# Notebook: a 75-residue minibinder against an LRR-domain protein from Rubroshorea leprosula

Target, disease resistance R13L4/SHOC-2-like LRR domain-containing protein (possibly one domain of it): MHLRYINFACSEKVERLPEALYNILNSENLSVTGCLNLKHLPESIGKLLNLRILVTNGCLALTHYPKNIRKLTSLRNVVGVIARADRNDDKEFSLADLGNLKHLRTVWMKVVGNSIDKDEAREAELRNVEELLIYLEGEAEEDDIKEALHPPPGIRFSFRDDYWLIPPGLR

Starting binder: HPINRELWFQIDVILPKGSEDGKRVKKAFKEYAEDNDNAEFWADEDDEDTYLTLKVYGDDIDSDEVVNVLIDALQ

Computed backbone of the complex, before any changes:
Amino acid sequence: MHLRYINFACSEKVERLPEALYNILNSENLSVTGCLNLKHLPESIGKLLNLRILVTNGCLALTHYPKNIRKLTSLRNVVGVIARADRNDDKEFSLADLGNLKHLRTVWMKVVGNSIDKDEAREAELRNVEELLIYLEGEAEEDDIKEALHPPPGIRFSFRDDYWLIPPGLR
Amino acid sequence: HPINRELWFQIDVILPKGSEDGKRVKKAFKEYAEDNDNAEFWADEDDEDTYLTLKVYGDDIDSDEVVNVLIDALQ
């Protein structure tokens, strides 16, 4: 079984996607857009080993990403990834886990917390990323985040004040 | 009573044109929409791919049931 693309879109009421889905999918693209009440992505998402594109922006109720995202080493584009910088538990997806994803080109990321650990930022290995867009949630300041991430000069790097959270017209 | 069309859940899939999985999913989506007043199905195709969509409306959508339409067709 081989899907080129699968998208789930919802107006509001869906809080989770069915677990059985992740047992049978073999897709390069997974999009979950506009699901305002989606609260969790299960750890079984790590079974989608061929996934290249993951889109979760617009899922305003998501507070973290599952740790097993670090297993999706074919990922090229991640839009809406959540990096928590305010935690002491290494069971959640972290900025450092991005370093497992050697093929990343585009990262649109929400950073939650008051600061970024500079060692975690270094472990993220963002040298090969072509575009890095950051939405800050919490008390962290843009200058402190940029200093910790130390983006290389050739990267398209920016901070966003809005969530754009509405992907315009993906057809 | 009327179906609340402001609340919905949608599955979009793209499969290679002419694939057996595409035929099974198309049949399953079409049959579900025929059997359920709160569901719509549409299909499109280009030279390389088949595009299939199932959209379900209402206040109490069972997303597991809707996703199982796809899962069962792919097994």

The site was the N-terminal end of the target: a strand from Arg4 to Cys10, the loops around it, and a short helix carrying Ala20, Leu21 and Ile24. The binder laid its first strand, residues 8 to 15, alongside the target strand, with backbone hydrogen bonds at alternating positions. Its second helix, through Asp64, Val67, Ile71 and Leu74, covered the target's Pro18 and helix. On the binder's third strand, Asp49 formed a salt bridge with target Arg4.

The structures, and every gain, loss or tie reported below, are computed estimates, not measurements. Each trial altered the template, meaning the best-ranked design up to that point. A swap entered the template only when its trial ranked better.

## Trial 1: methionine for Asp21, tryptophan for Asp64

Versus the template, methionine in place of Asp21 together with tryptophan in place of Asp64 was predicted to bind worse. Asp21, at the start of the first helix, had rested against target Met1; methionine made only slight contact with Met1 and Leu3. On the second helix, tryptophan touched Pro18, just as Asp64 had. The pair removed two negative charges near a target site with several basic residues, which may have contributed, but the trial could not separate the swaps. The template stayed unchanged.

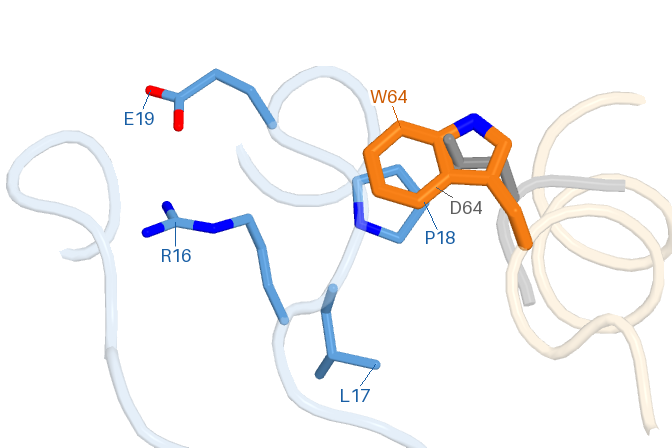
Tryptophan in place of binder Asp64, near target Arg16, Leu17, Pro18 and Glu19; the old side chain is gray, the new one orange and the target's residues blue. Throughout, dashed lines are the polar contacts of just the one model drawn; the description keeps to bonds found in a majority of the models.

## Trial 2: histidine for Gln10

Versus the template, the variant with histidine in place of Gln10 was probably an equally good binder. Position 10 sits mid-strand, where its backbone paired with target Ala9 and its side chain lay against the same small residue. Histidine kept both interactions, which fits the tie. The template kept Gln10.

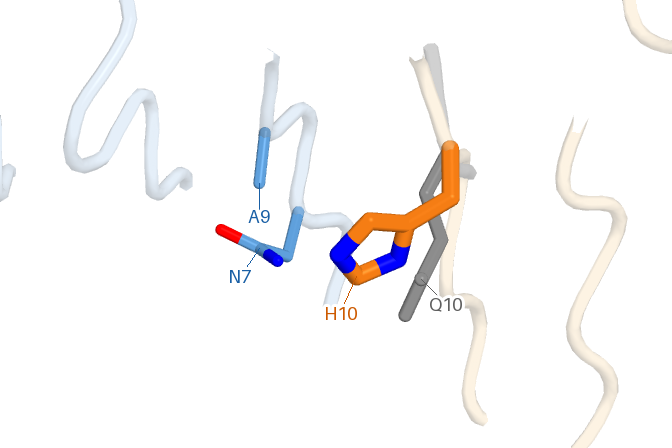
Histidine in place of binder Gln10, with target Asn7 and Ala9.

## Trial 3: tryptophan for Val67, phenylalanine for Ile71

Relative to the template, tryptophan in place of Val67 with phenylalanine in place of Ile71 made the predicted interaction much weaker. In the second helix, Val67 had packed against target Pro18 and Leu21, and Ile71 against Ile24. Neither aromatic replacement could be placed reliably in the model. The added bulk may have been too much for this face, though the pair left open which swap did the damage. Neither was carried forward.

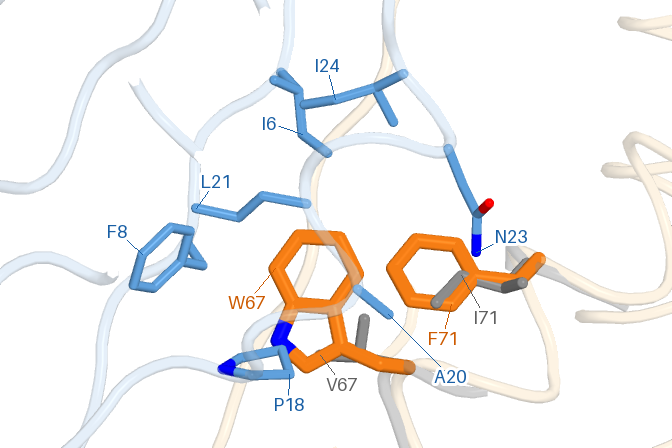
Tryptophan in place of binder Val67 and phenylalanine in place of binder Ile71, near target Pro18, Leu21 and Ile24.

## Trial 4: phenylalanine for Trp8, tyrosine for Phe9

Annotation for the binder: phenylalanine in place of Trp8 plus tyrosine in place of Phe9 was expected to make it bind the target better. At the start of the first strand, Trp8 had lain over target Ala9, Cys10 and Ser11. Phenylalanine kept the backbone pairing with Ser11 but turned its packing to Val14. Next door, Phe9 had touched target Phe8 and Leu17; tyrosine kept those contacts and added Cys10 and Val14. That broader aromatic contact may have helped, but the two swaps were never separated. Both entered the template.

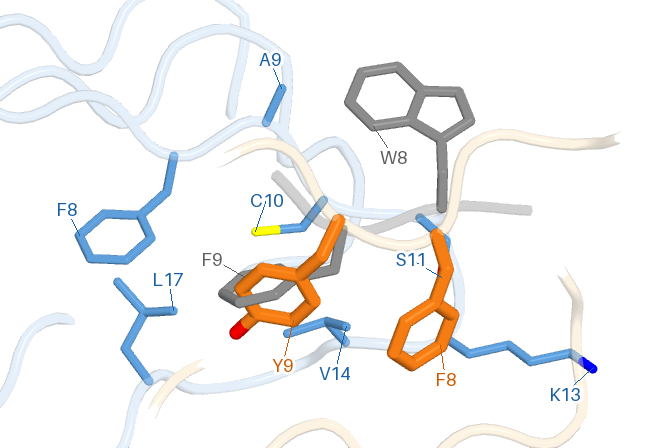
Phenylalanine in place of binder Trp8 and tyrosine in place of binder Phe9, near target Phe8, Cys10, Ser11, Val14 and Leu17.

## Trial 5: tryptophan for Tyr9

By the modelling, tryptophan in place of Tyr9 appeared to compromise binding. The new side chain met the same four target residues as tyrosine: Phe8, Cys10, Val14 and Leu17. Elsewhere, binder Val67 lost its contact with target Leu21. Tryptophan's larger size may have been harder to accommodate, an inference the unchanged local contacts cannot confirm. Tyr9 stayed in the template.

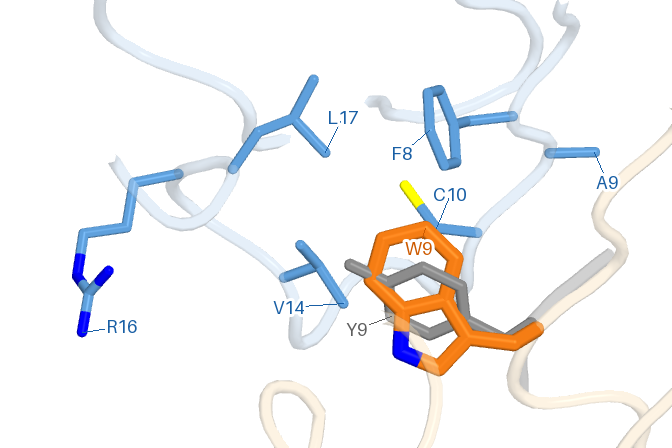
Tryptophan in place of binder Tyr9, with target Phe8, Cys10, Val14 and Leu17.

## Trial 6: asparagine for Asp49, alanine for Leu70

Versus the template, asparagine in place of Asp49 combined with alanine in place of Leu70 was predicted to bind far worse. Asp49 had formed the salt bridge with target Arg4; uncharged asparagine could not, and made only marginal contact. In the second helix, Leu70 had packed against target Ile6, while alanine held no steady contact. Lost charge pairing and lost hydrophobic surface both offer plausible reasons, but their shares are unknown. The template kept both original residues.

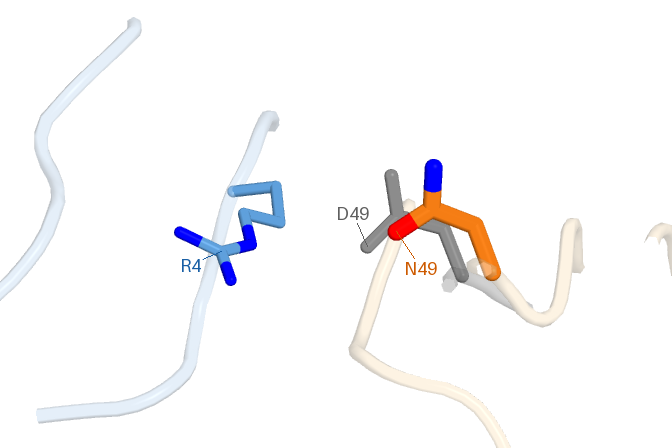
Asparagine in place of binder Asp49, with target Arg4.

## Trial 7: glutamate for Gln10

Versus the template, the variant with glutamate in place of Gln10 was probably the stronger binder. The backbone pairing with target Ala9 was unchanged, and the new side chain gained no direct partner. Binder Tyr9 even lost its contact with target Phe8. The contacts therefore do not explain the gain; a general attraction between the added negative charge and the site's basic residues is one possibility. Glu10 entered the template.

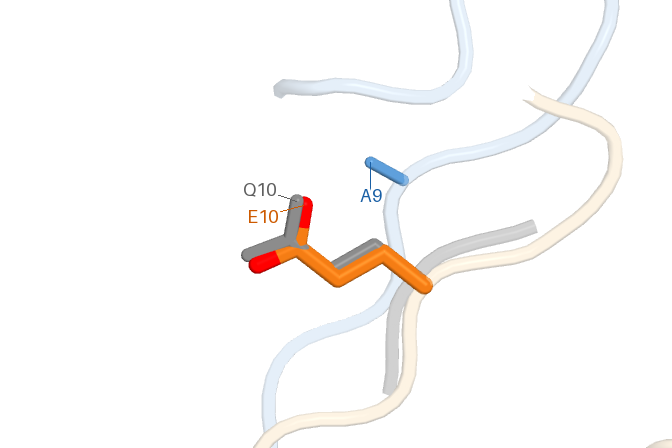
Glutamate in place of binder Gln10, with target Ala9.

## Trial 8: isoleucine for Pro16

Relative to the template, isoleucine in place of Pro16 made the predicted interaction weaker. Pro16, at the end of the first strand, had packed against target Arg4. Isoleucine kept that contact and added His2, so the contacts gave no reason for the loss. Pro16 stayed.

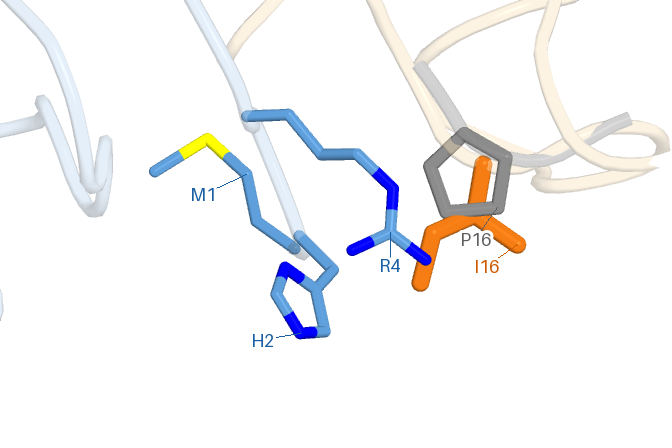
Isoleucine in place of binder Pro16, near target Met1, His2 and Arg4.

## Trial 9: threonine for Asp12

Annotation for the binder: threonine in place of Asp12 was expected to make it bind the target much worse. In the middle of the first strand, Asp12 had paired with target Asn7 through the backbone and formed a further hydrogen bond to it. Threonine kept only the backbone pairing. Loss of the acidic group and its extra hydrogen bond is a reasonable explanation. The template kept Asp12.

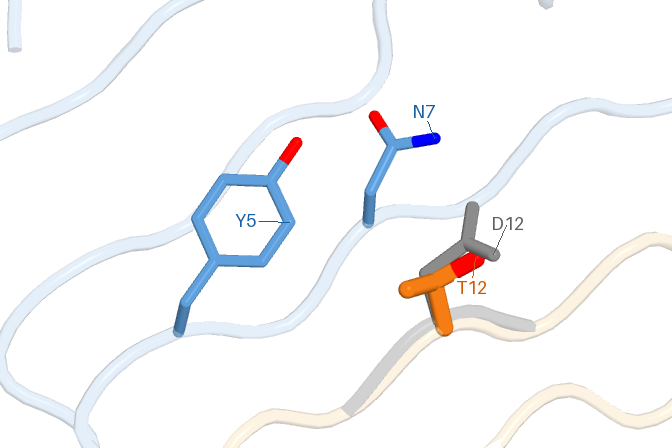
Threonine in place of binder Asp12, with target Tyr5 and Asn7.

## Trial 10: tryptophan for Val67

By the modelling, tryptophan in place of Val67 alone appeared to compromise binding severely. Val67 had touched target Phe8, Pro18 and Leu21; tryptophan held all three and added Leu17. Yet binder Val13 lost its contact with target Leu3, and the hydrogen bond from the backbone of binder Asp59 to target Lys13 disappeared. A side chain too large for this spot could have disturbed its surroundings. Val67 stayed.

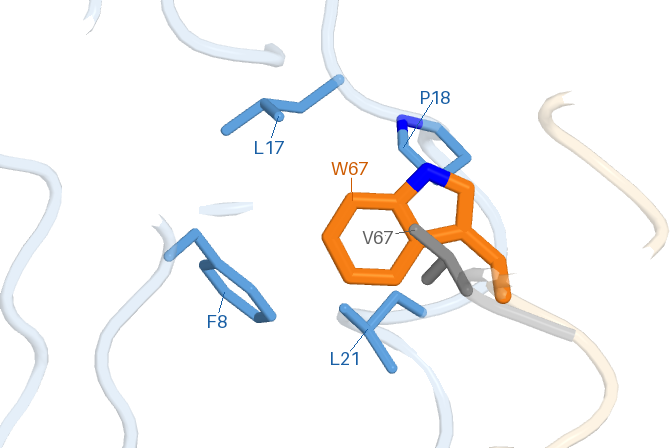
Tryptophan in place of binder Val67, with target Phe8, Leu17, Pro18 and Leu21.

## Trial 11: alanine for Ile11

Versus the template, alanine in place of Ile11 was predicted to bind worse. Ile11, in the first strand, had packed against target Phe8. Alanine still reached that ring, but offers much less hydrophobic surface, a likely reason for the loss. Binder Leu74 also gave up its contact with target Ile24. Ile11 was retained.

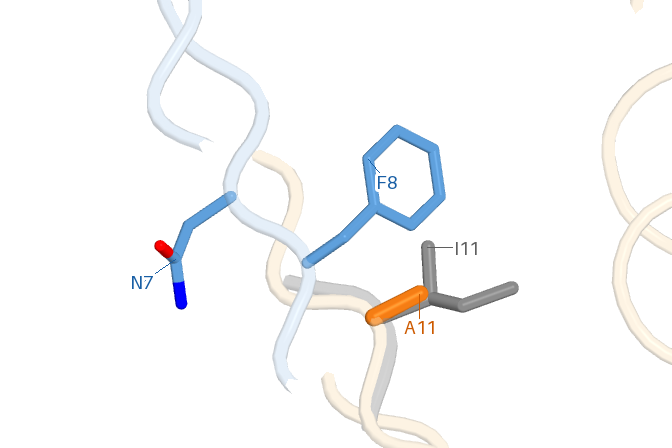
Alanine in place of binder Ile11, with target Asn7 and Phe8.

## Trial 12: glutamine for Asp12

Versus the template, the variant with glutamine in place of Asp12 was probably the weaker binder. Glutamine preserved both the backbone pairing and the further hydrogen bond to target Asn7. What it lacked was aspartate's negative charge, and it was longer; either difference might matter. As threonine was also uncharged, both results fit a preference for the acid. Asp12 stayed.

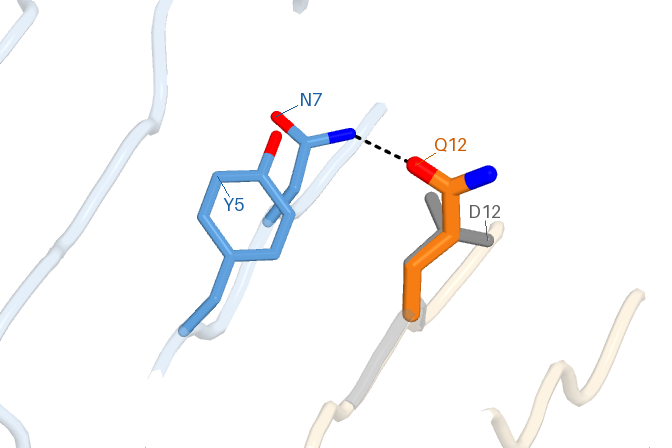
Glutamine in place of binder Asp12, with target Tyr5 and Asn7.

## Trial 13: isoleucine for Phe8, leucine for Val13

Relative to the template, isoleucine in place of Phe8 with leucine in place of Val13 made the predicted interaction neither stronger nor weaker. Isoleucine kept the backbone pairing with target Ser11 but lost side-chain packing on Ser11 and Val14. Leucine held Val13's contacts with target Leu3 and Ile6. A new salt bridge between binder Glu6 and target Lys13 may have offset the lost packing. Neither swap was carried forward.

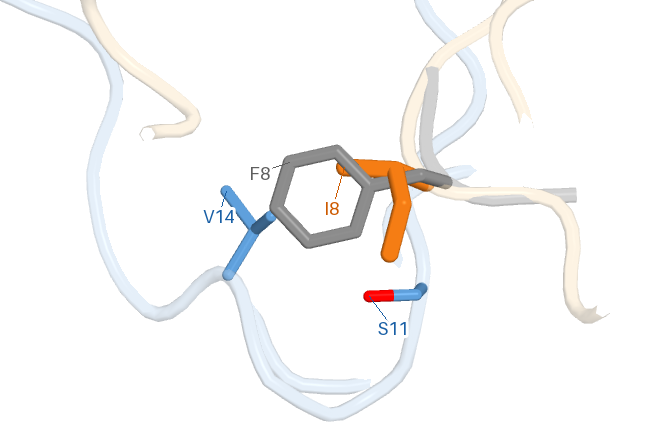
Isoleucine in place of binder Phe8, with target Ser11 and Val14.

## Trial 14: tryptophan for Ile71

Annotation for the binder: tryptophan in place of Ile71 was expected to make it bind the target much worse. Ile71 had packed against target Ala20, Leu21 and Ile24. Tryptophan kept Ile24, reached Asn23, and lost the other two. Its bulk probably suited this helix-facing position poorly. Ile71 stayed.

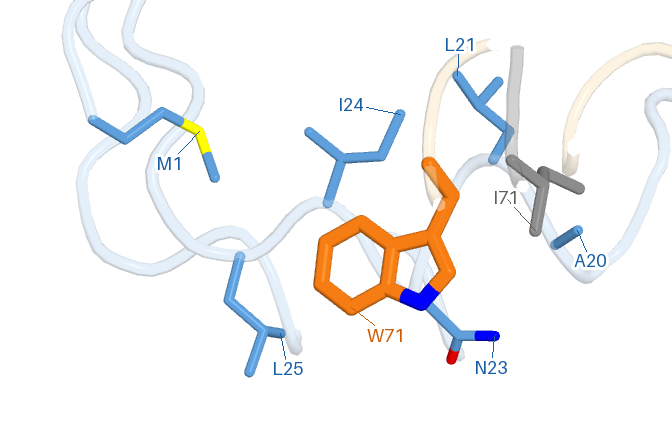
Tryptophan in place of binder Ile71, near target Ala20, Leu21, Asn23 and Ile24.

## Trial 15: methionine for Val13, asparagine for Ile14, isoleucine for Asp21

By the modelling, methionine in place of Val13, asparagine in place of Ile14 and isoleucine in place of Asp21 together appeared to boost binding. Methionine kept the contacts with target Leu3 and Ile6. Asparagine kept the backbone pairing with Arg4 and Tyr5 but gave up side-chain packing on both. Isoleucine traded Asp21's contact with Met1 for a faint one with Leu3. Binder Leu70 also gained packing on target Phe8, which may have helped; no single swap could be credited. All three entered the template.

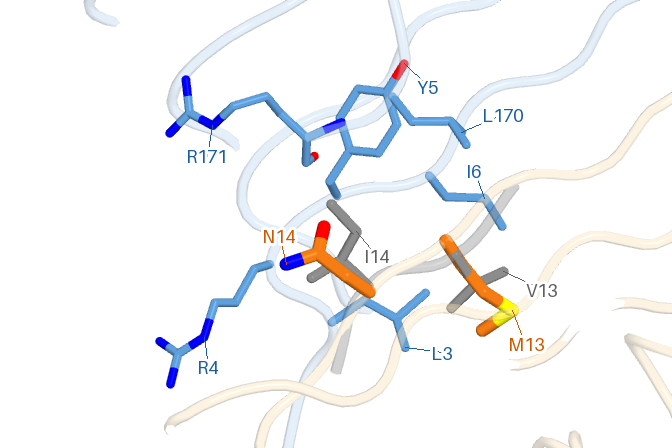
Methionine in place of binder Val13 and asparagine in place of binder Ile14, near target Leu3, Arg4, Tyr5 and Ile6.

## Trial 16: tyrosine for Asp49

Versus the template, tyrosine in place of Asp49 was predicted to bind worse. Tyrosine still packed against target Arg4, but the salt bridge was gone, the likeliest reason for the loss. Binder Pro16 also lost its contacts with target Met1 and Arg4, while binder Asn14 gained one with Arg4. Asp49 stayed.

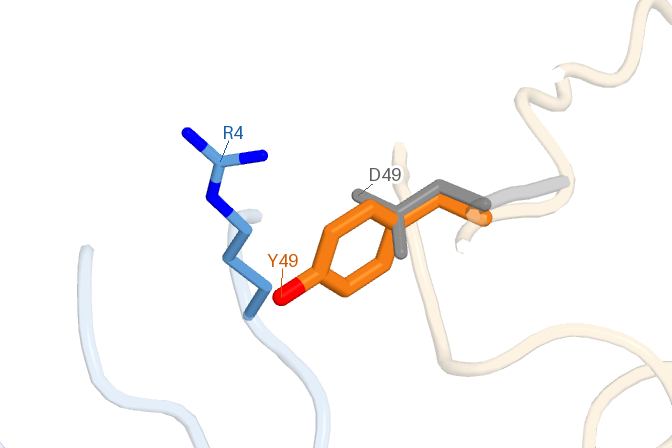
Tyrosine in place of binder Asp49, with target Arg4.

## Trial 17: threonine for Asn14

Versus the template, the variant with threonine in place of Asn14 was probably an equally good binder. Threonine kept the backbone pairing with target Arg4 and Tyr5 and added side-chain packing on Arg4. The shared backbone pairing may matter more here than the side chain. The template kept Asn14.

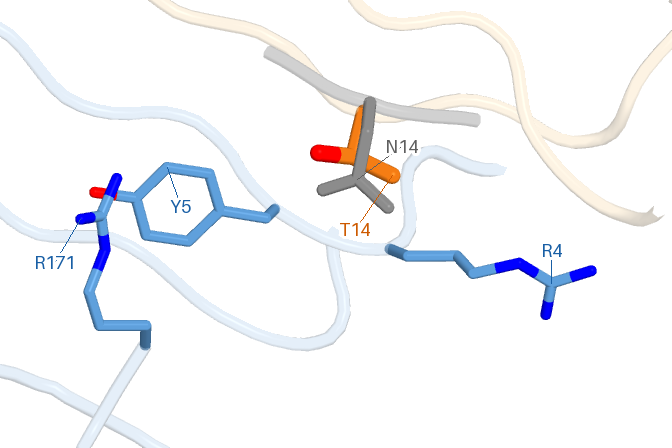
Threonine in place of binder Asn14, with target Arg4 and Tyr5.

## Trial 18: isoleucine for Asn14

Relative to the template, isoleucine in place of Asn14 made the predicted interaction neither stronger nor weaker. This restored the starting residue, along with its packing on target Arg4 and Tyr5, while the backbone pairing persisted. The tie suggests that asparagine was not what lifted the earlier three-swap variant. Asn14 stayed.

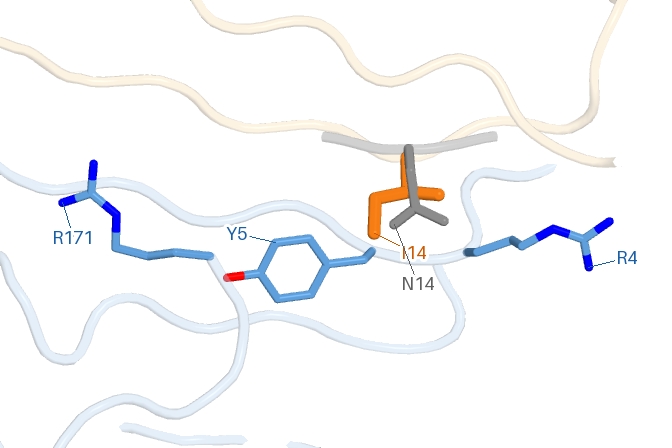
Isoleucine in place of binder Asn14, with target Arg4 and Tyr5.

## The best design

The best-ranked design was the template from trial 15, carrying Phe8, Tyr9, Glu10, Met13, Asn14 and Ile21. It was predicted to bind far better than the starting binder, and its modelled interface was confident, though real binding remains unknown.

Final binder: HPINRELFYEIDMNLPKGSEIGKRVKKAFKEYAEDNDNAEFWADEDDEDTYLTLKVYGDDIDSDEVVNVLIDALQ

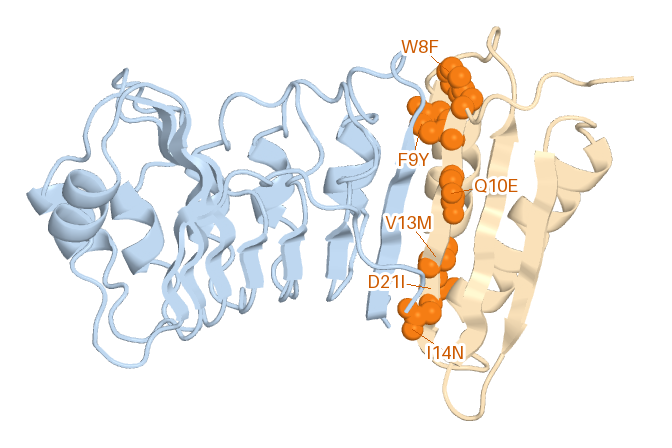
The whole final complex, with the target pale blue, the binder pale orange, and the side chains that differ from the start shown as orange spheres.

## What this target wants from a binder

The predictions favor a first strand that pairs along the target's Arg4-to-Cys10 strand and continues to Ser11. Within it, position 12 should stay aspartate: threonine and glutamine both ranked worse, even though glutamine kept the hydrogen bonds to target Asn7. Position 11 favors isoleucine's hydrophobic bulk against target Phe8 over alanine. Tyrosine is preferred to tryptophan at position 9, while its advantage over phenylalanine was seen only alongside a change at position 8. Glutamate is favored at position 10, for reasons the contacts leave open. Position 14 tolerates asparagine, threonine or isoleucine, and proline is the better choice at 16.

On the third strand, Asp49 should keep its charge opposite target Arg4; tyrosine there ranked worse, and asparagine was tested only with a second swap. On the second helix, Val67 and Ile71 should remain medium-sized and aliphatic against Pro18 and the target helix, since tryptophan at either ranked far worse. Leucine at position 70 looks worth keeping, though its loss was never tested alone. The gain that came with Met13 and Ile21 is likewise shared and unresolved. The main things to avoid are oversized aromatics on the helix face and the loss of the acids at 12 and 49.